Designing an antibody against a Rhodococcus DUF3263 protein

The antibody covers a mostly helical surface on a DUF3263 domain-containing protein from Rhodococcus. Exposed hydrophobic side chains lie among charged ones there, and a short loop contributes a proline and a phenylalanine.

Target sequence: MMKRHDKELADFALRWLPFGGPTEEDILVNFGITKEQFHFRIRRMVDVYPESELGRALLRRLQAKAAVEANARFEQVQ

Starting antibody Fv: VH: EVQLVESGGGLVKPGGSLKLSCTASGFTFSNDEVSWVRQTPEKRLEWVAFIFGYSSSKYYPDTVKGRFTISRDNAENTLYLQMSSLKSEDTAIYYCARSDRGYFNYWGLGTTLTVSS VL: DIQMTQSPSSLSASLGGRVTITCKASQDVDYFLAWYQHKPGKGPRLLIHYGKKLQPGIPSRFSGSGSGRDYSFSISNLEPEDVATYYCLQVWNSFSFGAGTKLELK

Predicted starting complex, target first:
């Protein structure tokens, strides 16, 4: 069973799902942490709750968005 | 209990501007994500703007970016869509919609914008 | 970015029958797909989210299935109130709707 604090973090991330995750500013305002710390907590949540489909989906989305943005940025430069 | 009522649609010439409004009841805009979604004459649905409830973050597809601005007035519990440099392709029924984790779970009845010479 | 190919564009079926509509995404959308019903003069109505989860108040004769890029939506025991246009929506990356399927009764 996911703890309430972890569920709040996951629910916050889901609001941003279509846009690849919350901005650094919004993470700081809502949780007082960096974007890197936020992503680290999502990864740890997957480790602690390996059966959580929500945690795995969030991690895949964050990783997929990073890959798409890197590819799009490369294409714009070329 | 949740109600969304759009207004401000009309007939506008190409290059013109128009501001749509959406008044909500049964929930507080300041806590929820809301969007504008339009239906074209060809019956296609297109998302056109998204605003977060407790942040100023706003998102638009490339088709309207730079021409449309979503905004909210929490004191009036009202969502706006300011549209400028309007094109015939912007002719549509415009819906406001409440989002729940990305899904549009409540919609208004829509307001019609026609862009024609 | 993500294109949704919805099939068929229209269909006609008998009362009490069953219909199936499909959507294929150009990329894996990991169940972040919804199905909507739209009737003229009203706003769209969310029927199913997360590929298969029925919204509260929606009859169980509506169902969704699929995974990855390939999703299906079915209506069993068709009723007159089901005459509408149906749309899929992906919410994995931005928002993309299928082109719609117009359902008519014979």
């Amino acid at each position: 069973m996911m703890k309430r604090h972890d569920k709040e973090l996951a629910d916050f991330a889901l609001r941003w799902l279509p846009f690849g995750g919350p901005t650094e500013e919004d993470i700081l305002v809502n949780f007082g942490i960096t974007k890197e710390q936020f992503h680290f907590r999502i990864r740890r949540m997957v480790d602690v709750y390996p059966e959580s489909e929500l945690g795995r989906a969030l991690l895949r989305r964050l990783q997929a968005k990073a890959a798409v943005e890197a590819n799009a940025r490369f294409e714009q430069v070329q | 209990e949740v109600q969304l009522v759009e207004s401000g649609g009309g007939l506008v010439k190409p290059g013109g501007s128009l501001k749509l409004s959406c008044t909500a009841s049964g929930f507080t805009f300041s806590n929820d994500e809301v969007s504008w979604v339009r239906q074209t004459p060809e019956k296609r649905l297109e998302w056109v703007a998204f605003i977060f409830g407790y942040s100023s973050s706003k998102y638009y597809p490339d088709t309207v970016k730079g021409r449309f601005t979503i905004s909210r007035d929490n004191a009036e519990n009202t969502l706006y869509l300011q549209m400028s440099s309007l094109k015939s392709e912007d002719t549509a029924i415009y819906y406001c919609a409440r989002s729940d984790r990305g899904y549009f779970n409540y919609w208004g009845l829509g307001t019609t914008l026609t862009v024609s010479s | 970015d993500i294109q949704m190919t919805q099939s068929p564009s229209s269909l006609s079926a008998s009362l009490g029958g069953r219909v199936t509509i499909t959507c294929k995404a150009s990329q894996d959308v990991d169940y972040f797909l919804a199905w909507y019903q739209h009737k003229p003069g009203k706003g769209p109505r969310l029927l199913i989210h997360y590929g298969k989860k029925l919204q509260p108040g929606i009859p169980s004769r509506f169902s969704g299935s699929g995974s990855g890029r390939d999703y299906s939506f079915s209506i069993s025991n068709l009723e007159p109130e089901d005459v509408a246009t149906y749309y899929c929506l992906q919410v994995w990356n931005s928002f993309s709707f299928g082109a719609g399927t117009k359902l008519e009764l014979k």

Nothing here is measured: the structures are predicted, and every effect comes from a computed assessment of the interface. Numbering runs sequentially along each chain. Antibody residues are marked heavy or light, and all others belong to the target. Each candidate is built from and compared with the reference, the best design so far.

Problem. What happens when heavy F52W in CDR-H2 accompanies heavy R101Y in CDR-H3?

Solution. The predicted effect is negative. In the reference, heavy F52 rests against R15, W16 and F19, and heavy R101 against L14. The candidate cannot be placed reliably on the target. Tryptophan may crowd its site, but either replacement could be responsible.

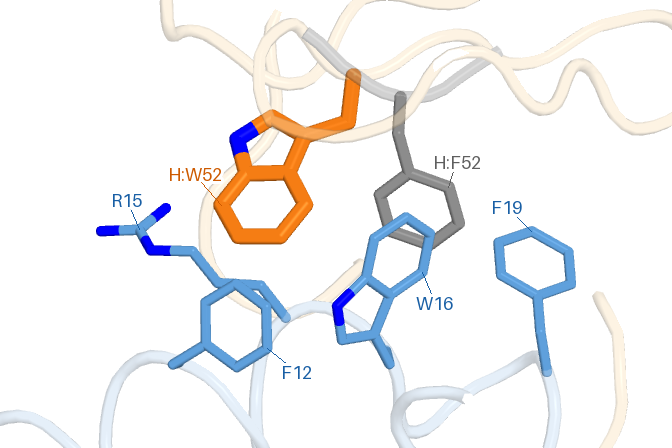
Heavy F52W beside F12, R15, W16 and F19, with the old side chain gray, the new one orange and target residues blue. The close-ups each come from a single predicted structure, whose polar contacts are dashed; the description keeps to bonds found in a majority of the models.

Problem. How does heavy F52I fare with light S94W in CDR-L3?

Solution. The predicted loss is large, and the binding arrangement is uncertain. Isoleucine lacks the flat ring that heavy F52 offers W16 and F19. Tryptophan adds bulk where light S94 makes a backbone hydrogen bond with P18. Either could spoil a close fit.

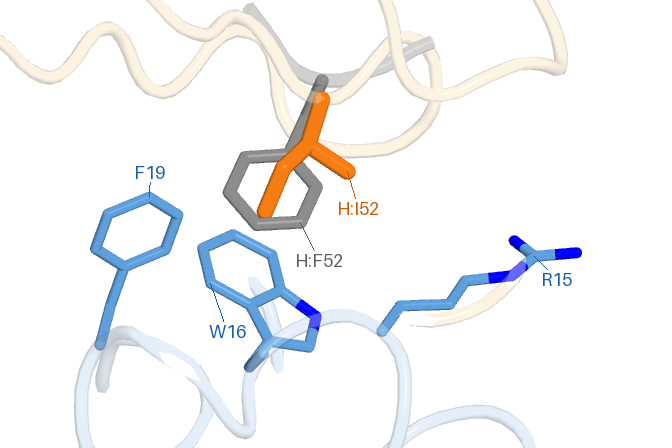
Heavy F52I near R15, W16 and F19, laid onto the reference pose.

Problem. What follows from heavy F52Y and heavy S55Q, both in CDR-H2?

Solution. The pair is expected to hurt badly. Tyrosine adds a hydroxyl to the ring beside R15, W16 and F19, while glutamine lengthens a residue that only grazes W16 and D26. Crowding is plausible, but no trustworthy model of the complex emerges to show it.

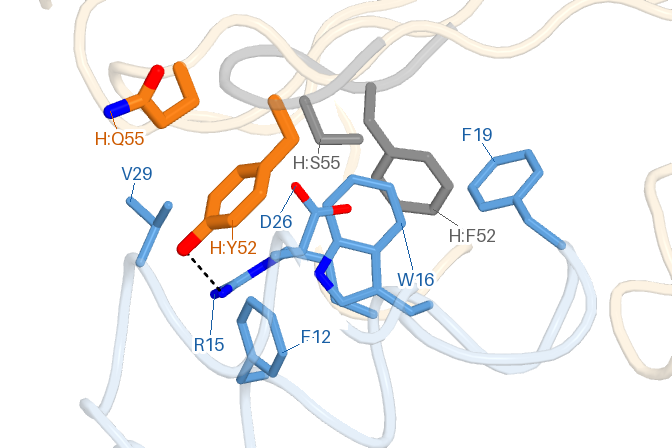
Heavy F52Y and heavy S55Q with F12, R15, W16, F19, D26 and V29.

Problem. What does light Y31I do in CDR-L1?

Solution. Predicted affinity rises sharply. The tyrosine has no consistent partner, whereas isoleucine settles against E53, L54 and A57. Its compact, branched shape probably suits this helix face. Heavy R101 also gains a salt bridge with D11. This candidate becomes the reference.

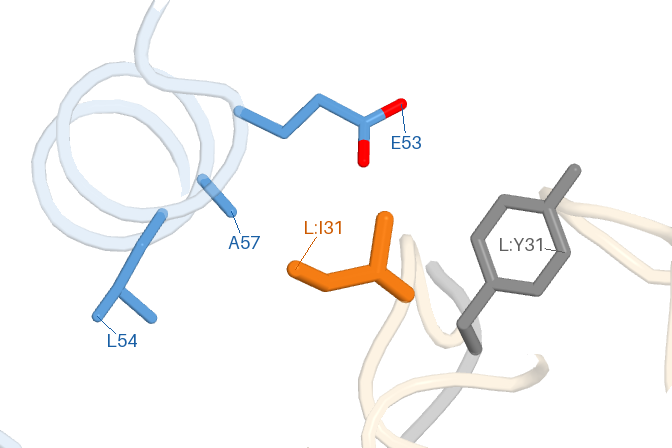
Light Y31I with E53, L54 and A57.

Problem. How does heavy F50R in CDR-H2 compare?

Solution. Predicted affinity is essentially unchanged. Arginine lies against F19 as phenylalanine does, perhaps because its long chain and flat tip can also cover a ring. Heavy S57 gains a hydrogen bond to D26, while heavy R101 loses packing against D11. The reference stays.

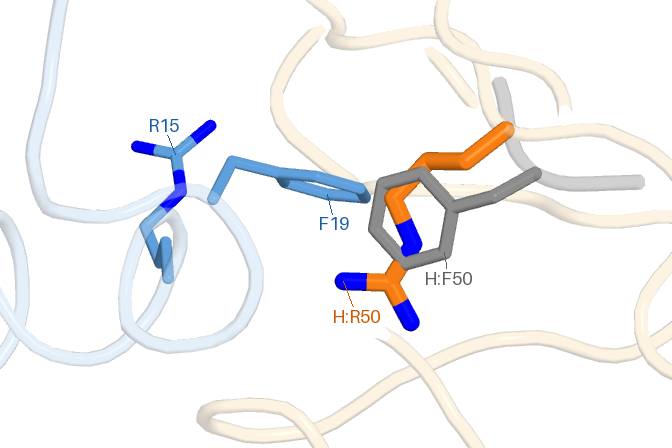
Heavy F50R with R15 and F19.

Problem. What comes of heavy Y54D in CDR-H2 with light F95I in CDR-L3?

Solution. The candidate underperforms in silico. Heavy Y54 only brushes N30 in this reference, and aspartate finds no lasting contact. Light F95 covers both P18 and F19, but isoleucine reaches only P18. Losing F19 is a plausible cause, though the pairing prevents proof.

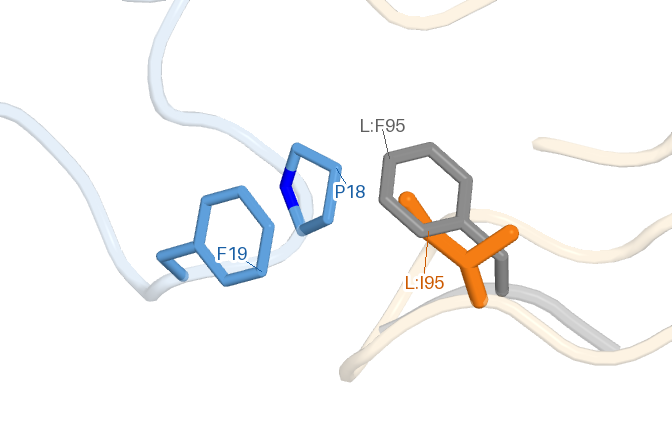
Light F95I with P18 and F19.

Problem. What is the effect of heavy E33D in CDR-H1 with light W92Y in CDR-L3?

Solution. The result is a predicted gain. The shorter aspartate keeps the salt bridge with R15 while giving up packing against it. Tyrosine keeps the contact and backbone hydrogen bond with R61 but leaves A64. Meanwhile, heavy Y54 gains contact with F12 and W16, including a hydrogen bond to W16, and light F32 loses L54. The smaller side chains may let the antibody seat better. Both enter the reference.

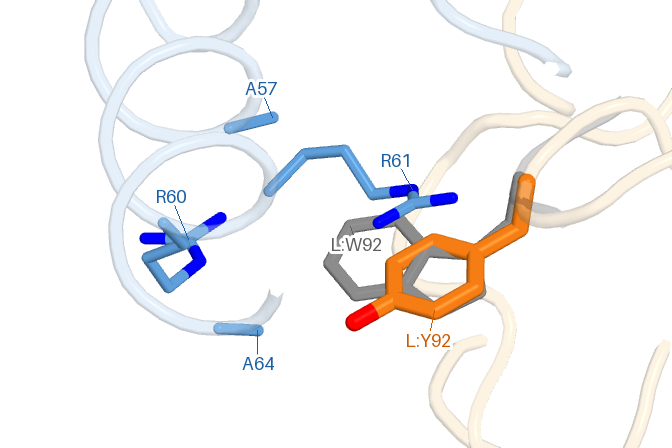
Light W92Y with A57, R60, R61 and A64.

Problem. How do heavy Y54G and heavy R101I perform together?

Solution. The predicted effect is about neutral. Glycine gives up the tyrosine's contacts with F12, R15, W16, D26 and N30. Isoleucine still touches D11 and L14, losing the D11 salt bridge but also a like-charge encounter with K7. Light F32 gains L14 and L54, so gains may offset losses. Neither replacement is kept.

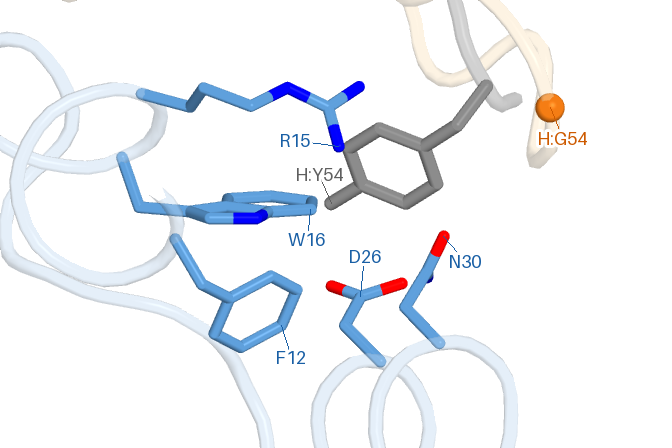
Heavy Y54G with F12, R15, W16, D26 and N30.

Problem. What happens with heavy D33K and light D30Y in CDR-L1?

Solution. Predicted affinity falls steeply, and the complex has no dependable geometry. In the reference, heavy D33 pairs with R15 and light D30 with R60. Both acids disappear, and lysine would bring a positive charge toward R15, so a charge mismatch is a likely explanation.

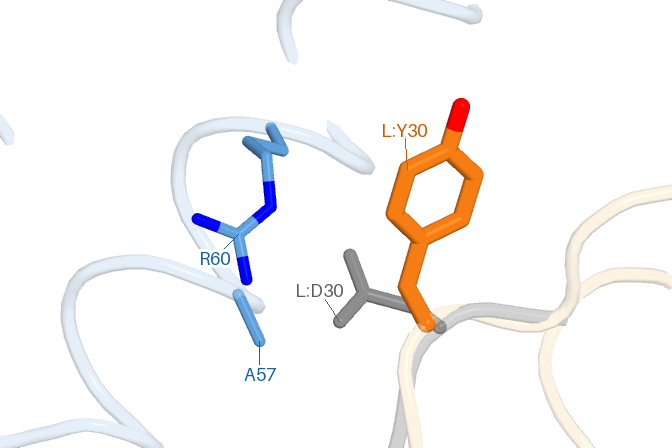
Light D30Y near A57 and R60, laid onto the reference pose.

Problem. What do heavy Y54F and light I31L bring?

Solution. Together they are expected to hurt. Without the hydroxyl, heavy F54 makes no hydrogen bonds to W16 or D26 and lies against only R15 and W16. Leucine merely skims E53, where isoleucine fits against E53, L54 and A57. Branching pattern may matter here, although the effects cannot be separated.

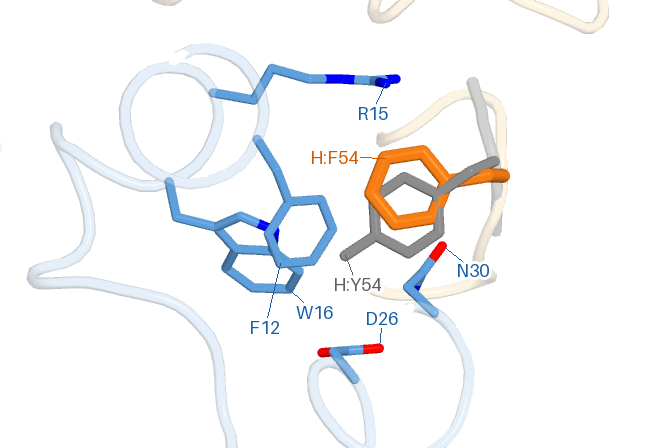
Heavy Y54F with F12, R15, W16, D26 and N30.

Problem. How does heavy D33Q with light D30I turn out?

Solution. This is a predicted loss. Glutamine touches R15 and isoleucine touches A57 and R60, but neither can form the former salt bridges. Light D28 picks up R60, while heavy Y54 loses its F12 contact and W16 hydrogen bond. Neutral contact seems a poor substitute for this pair of acids.

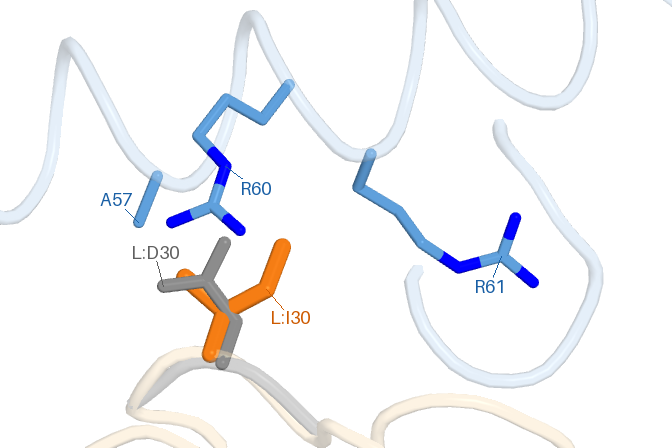
Light D30I with A57, R60 and R61.

Problem. What results from light I31A with light Y50W in CDR-L2?

Solution. Predicted affinity falls. Alanine appears too short to hold E53, L54 and A57. Tryptophan adds E53 to the L54 contact of light Y50, apparently without making up the difference. The heavy Y54 hydrogen bond to D26 and the heavy R101 salt bridge with D11 also vanish.

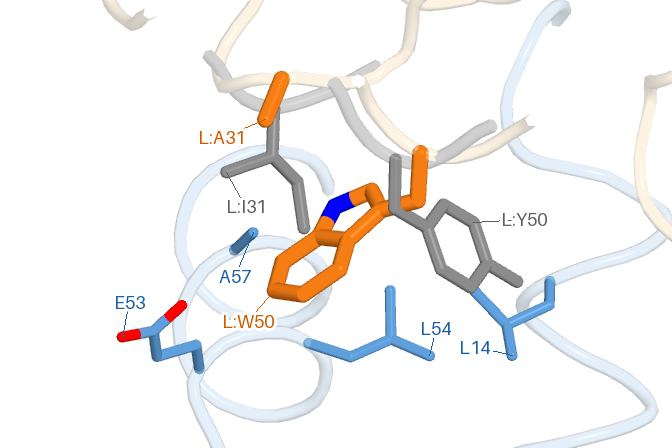
Light I31A and light Y50W with L14, E53, L54 and A57.

Problem. What does heavy G102L do in CDR-H3?

Solution. The candidate ties with the reference in silico. Glycine hardly reaches L14 and P18, while leucine nestles against L14, L17 and P18. However, heavy R101 loses L14, and heavy Y54 loses N30 and its D26 hydrogen bond, which may cancel the benefit. Glycine stays.

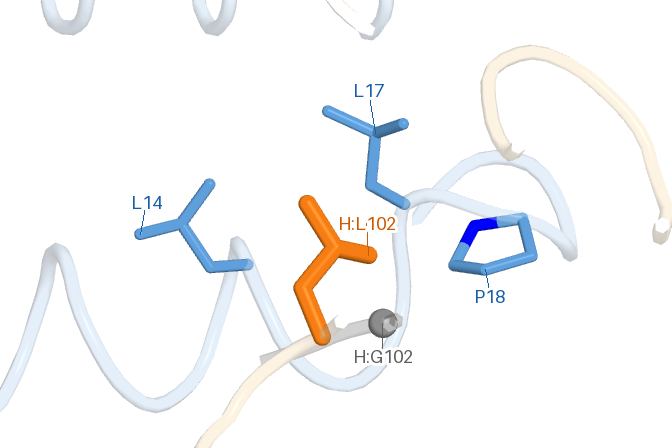
Heavy G102L with L14, L17 and P18.

Problem. How does heavy F50Y fare with light F32K in CDR-L1?

Solution. The predicted effect is strongly negative, with no credible placement on the target. Heavy F50 meets F19, and light F32 meets L17 and A57. A lysine charge in that hydrophobic patch is the likelier problem, since heavy position 50 tolerates even arginine, but neither replacement is tested alone.

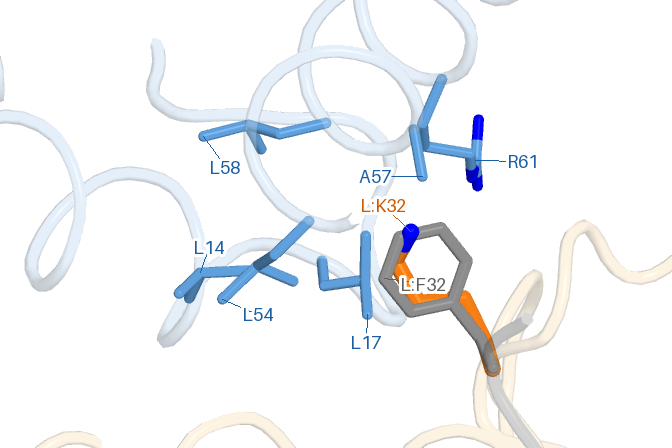
Light F32K near L14, L17, L54, A57, L58 and R61, laid onto the reference pose.

Problem. What follows from heavy Y59H in CDR-H2 and light Y50T?

Solution. The candidate outperforms the reference in silico. Histidine preserves the tyrosine's contacts with W16 and F19, while threonine withdraws from L54. Light F32 gains L14 and L54, though light I31 loses L54 and heavy Y54 loses packing against W16. These exchanges do not clearly explain the gain. Both replacements are carried forward.

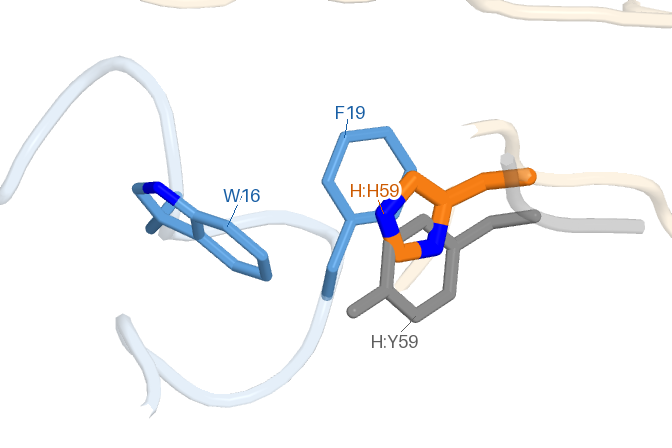
Heavy Y59H with W16 and F19.

Problem. What is the effect of light F95R?

Solution. It is expected to hurt. Arginine keeps P18 but loses F19, as isoleucine does at this position, suggesting that the aromatic ring is what spans both. The heavy Y54 hydrogen bond to D26 and the light I31 contact with E53 also go. The reference stays.

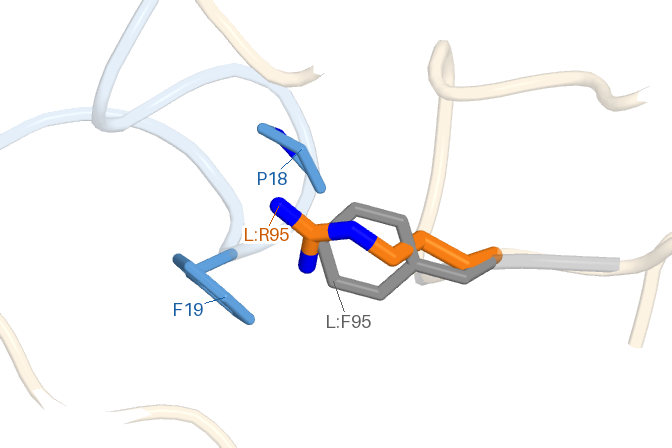
Light F95R with P18 and F19.

The best design carries heavy E33D and Y59H with light Y31I, Y50T and W92Y. It far outperforms the start in silico, and its interface is modelled with confidence.

Final antibody Fv: VH: EVQLVESGGGLVKPGGSLKLSCTASGFTFSNDDVSWVRQTPEKRLEWVAFIFGYSSSKHYPDTVKGRFTISRDNAENTLYLQMSSLKSEDTAIYYCARSDRGYFNYWGLGTTLTVSS VL: DIQMTQSPSSLSASLGGRVTITCKASQDVDIFLAWYQHKPGKGPRLLIHTGKKLQPGIPSRFSGSGSGRDYSFSISNLEPEDVATYYCLQVYNSFSFGAGTKLELK

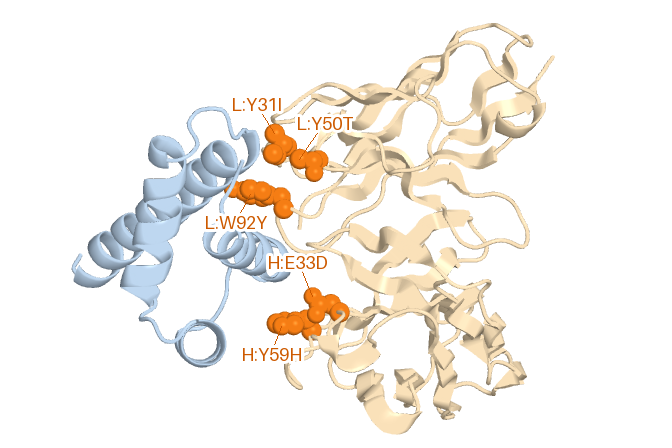
The final complex, with the target pale blue, the antibody pale orange and side chains that differ from the start as orange spheres.

For this target, the predictions favor rings around W16, P18 and F19, supplied by heavy W47, F50, F52 and H59 and light F95, with light S94 bonding to the P18 backbone. On the helical hydrophobic surface, they favor isoleucine at light 31, the clearest single gain, and phenylalanine at light 32 against L14, L17, L54 and A57. Acids at heavy 33 and light 30 match R15 and R60, while light Y92 meets R61 and light K52 pairs with E53.

The predictions argue against removing the ring at light 95. With less certainty, because the replacements come in pairs, they also disfavor altering heavy F52, swapping light I31 for leucine or alanine, putting a charge at light 32, or giving up both acids. Extra contact alone, as at heavy 102, need not raise predicted affinity.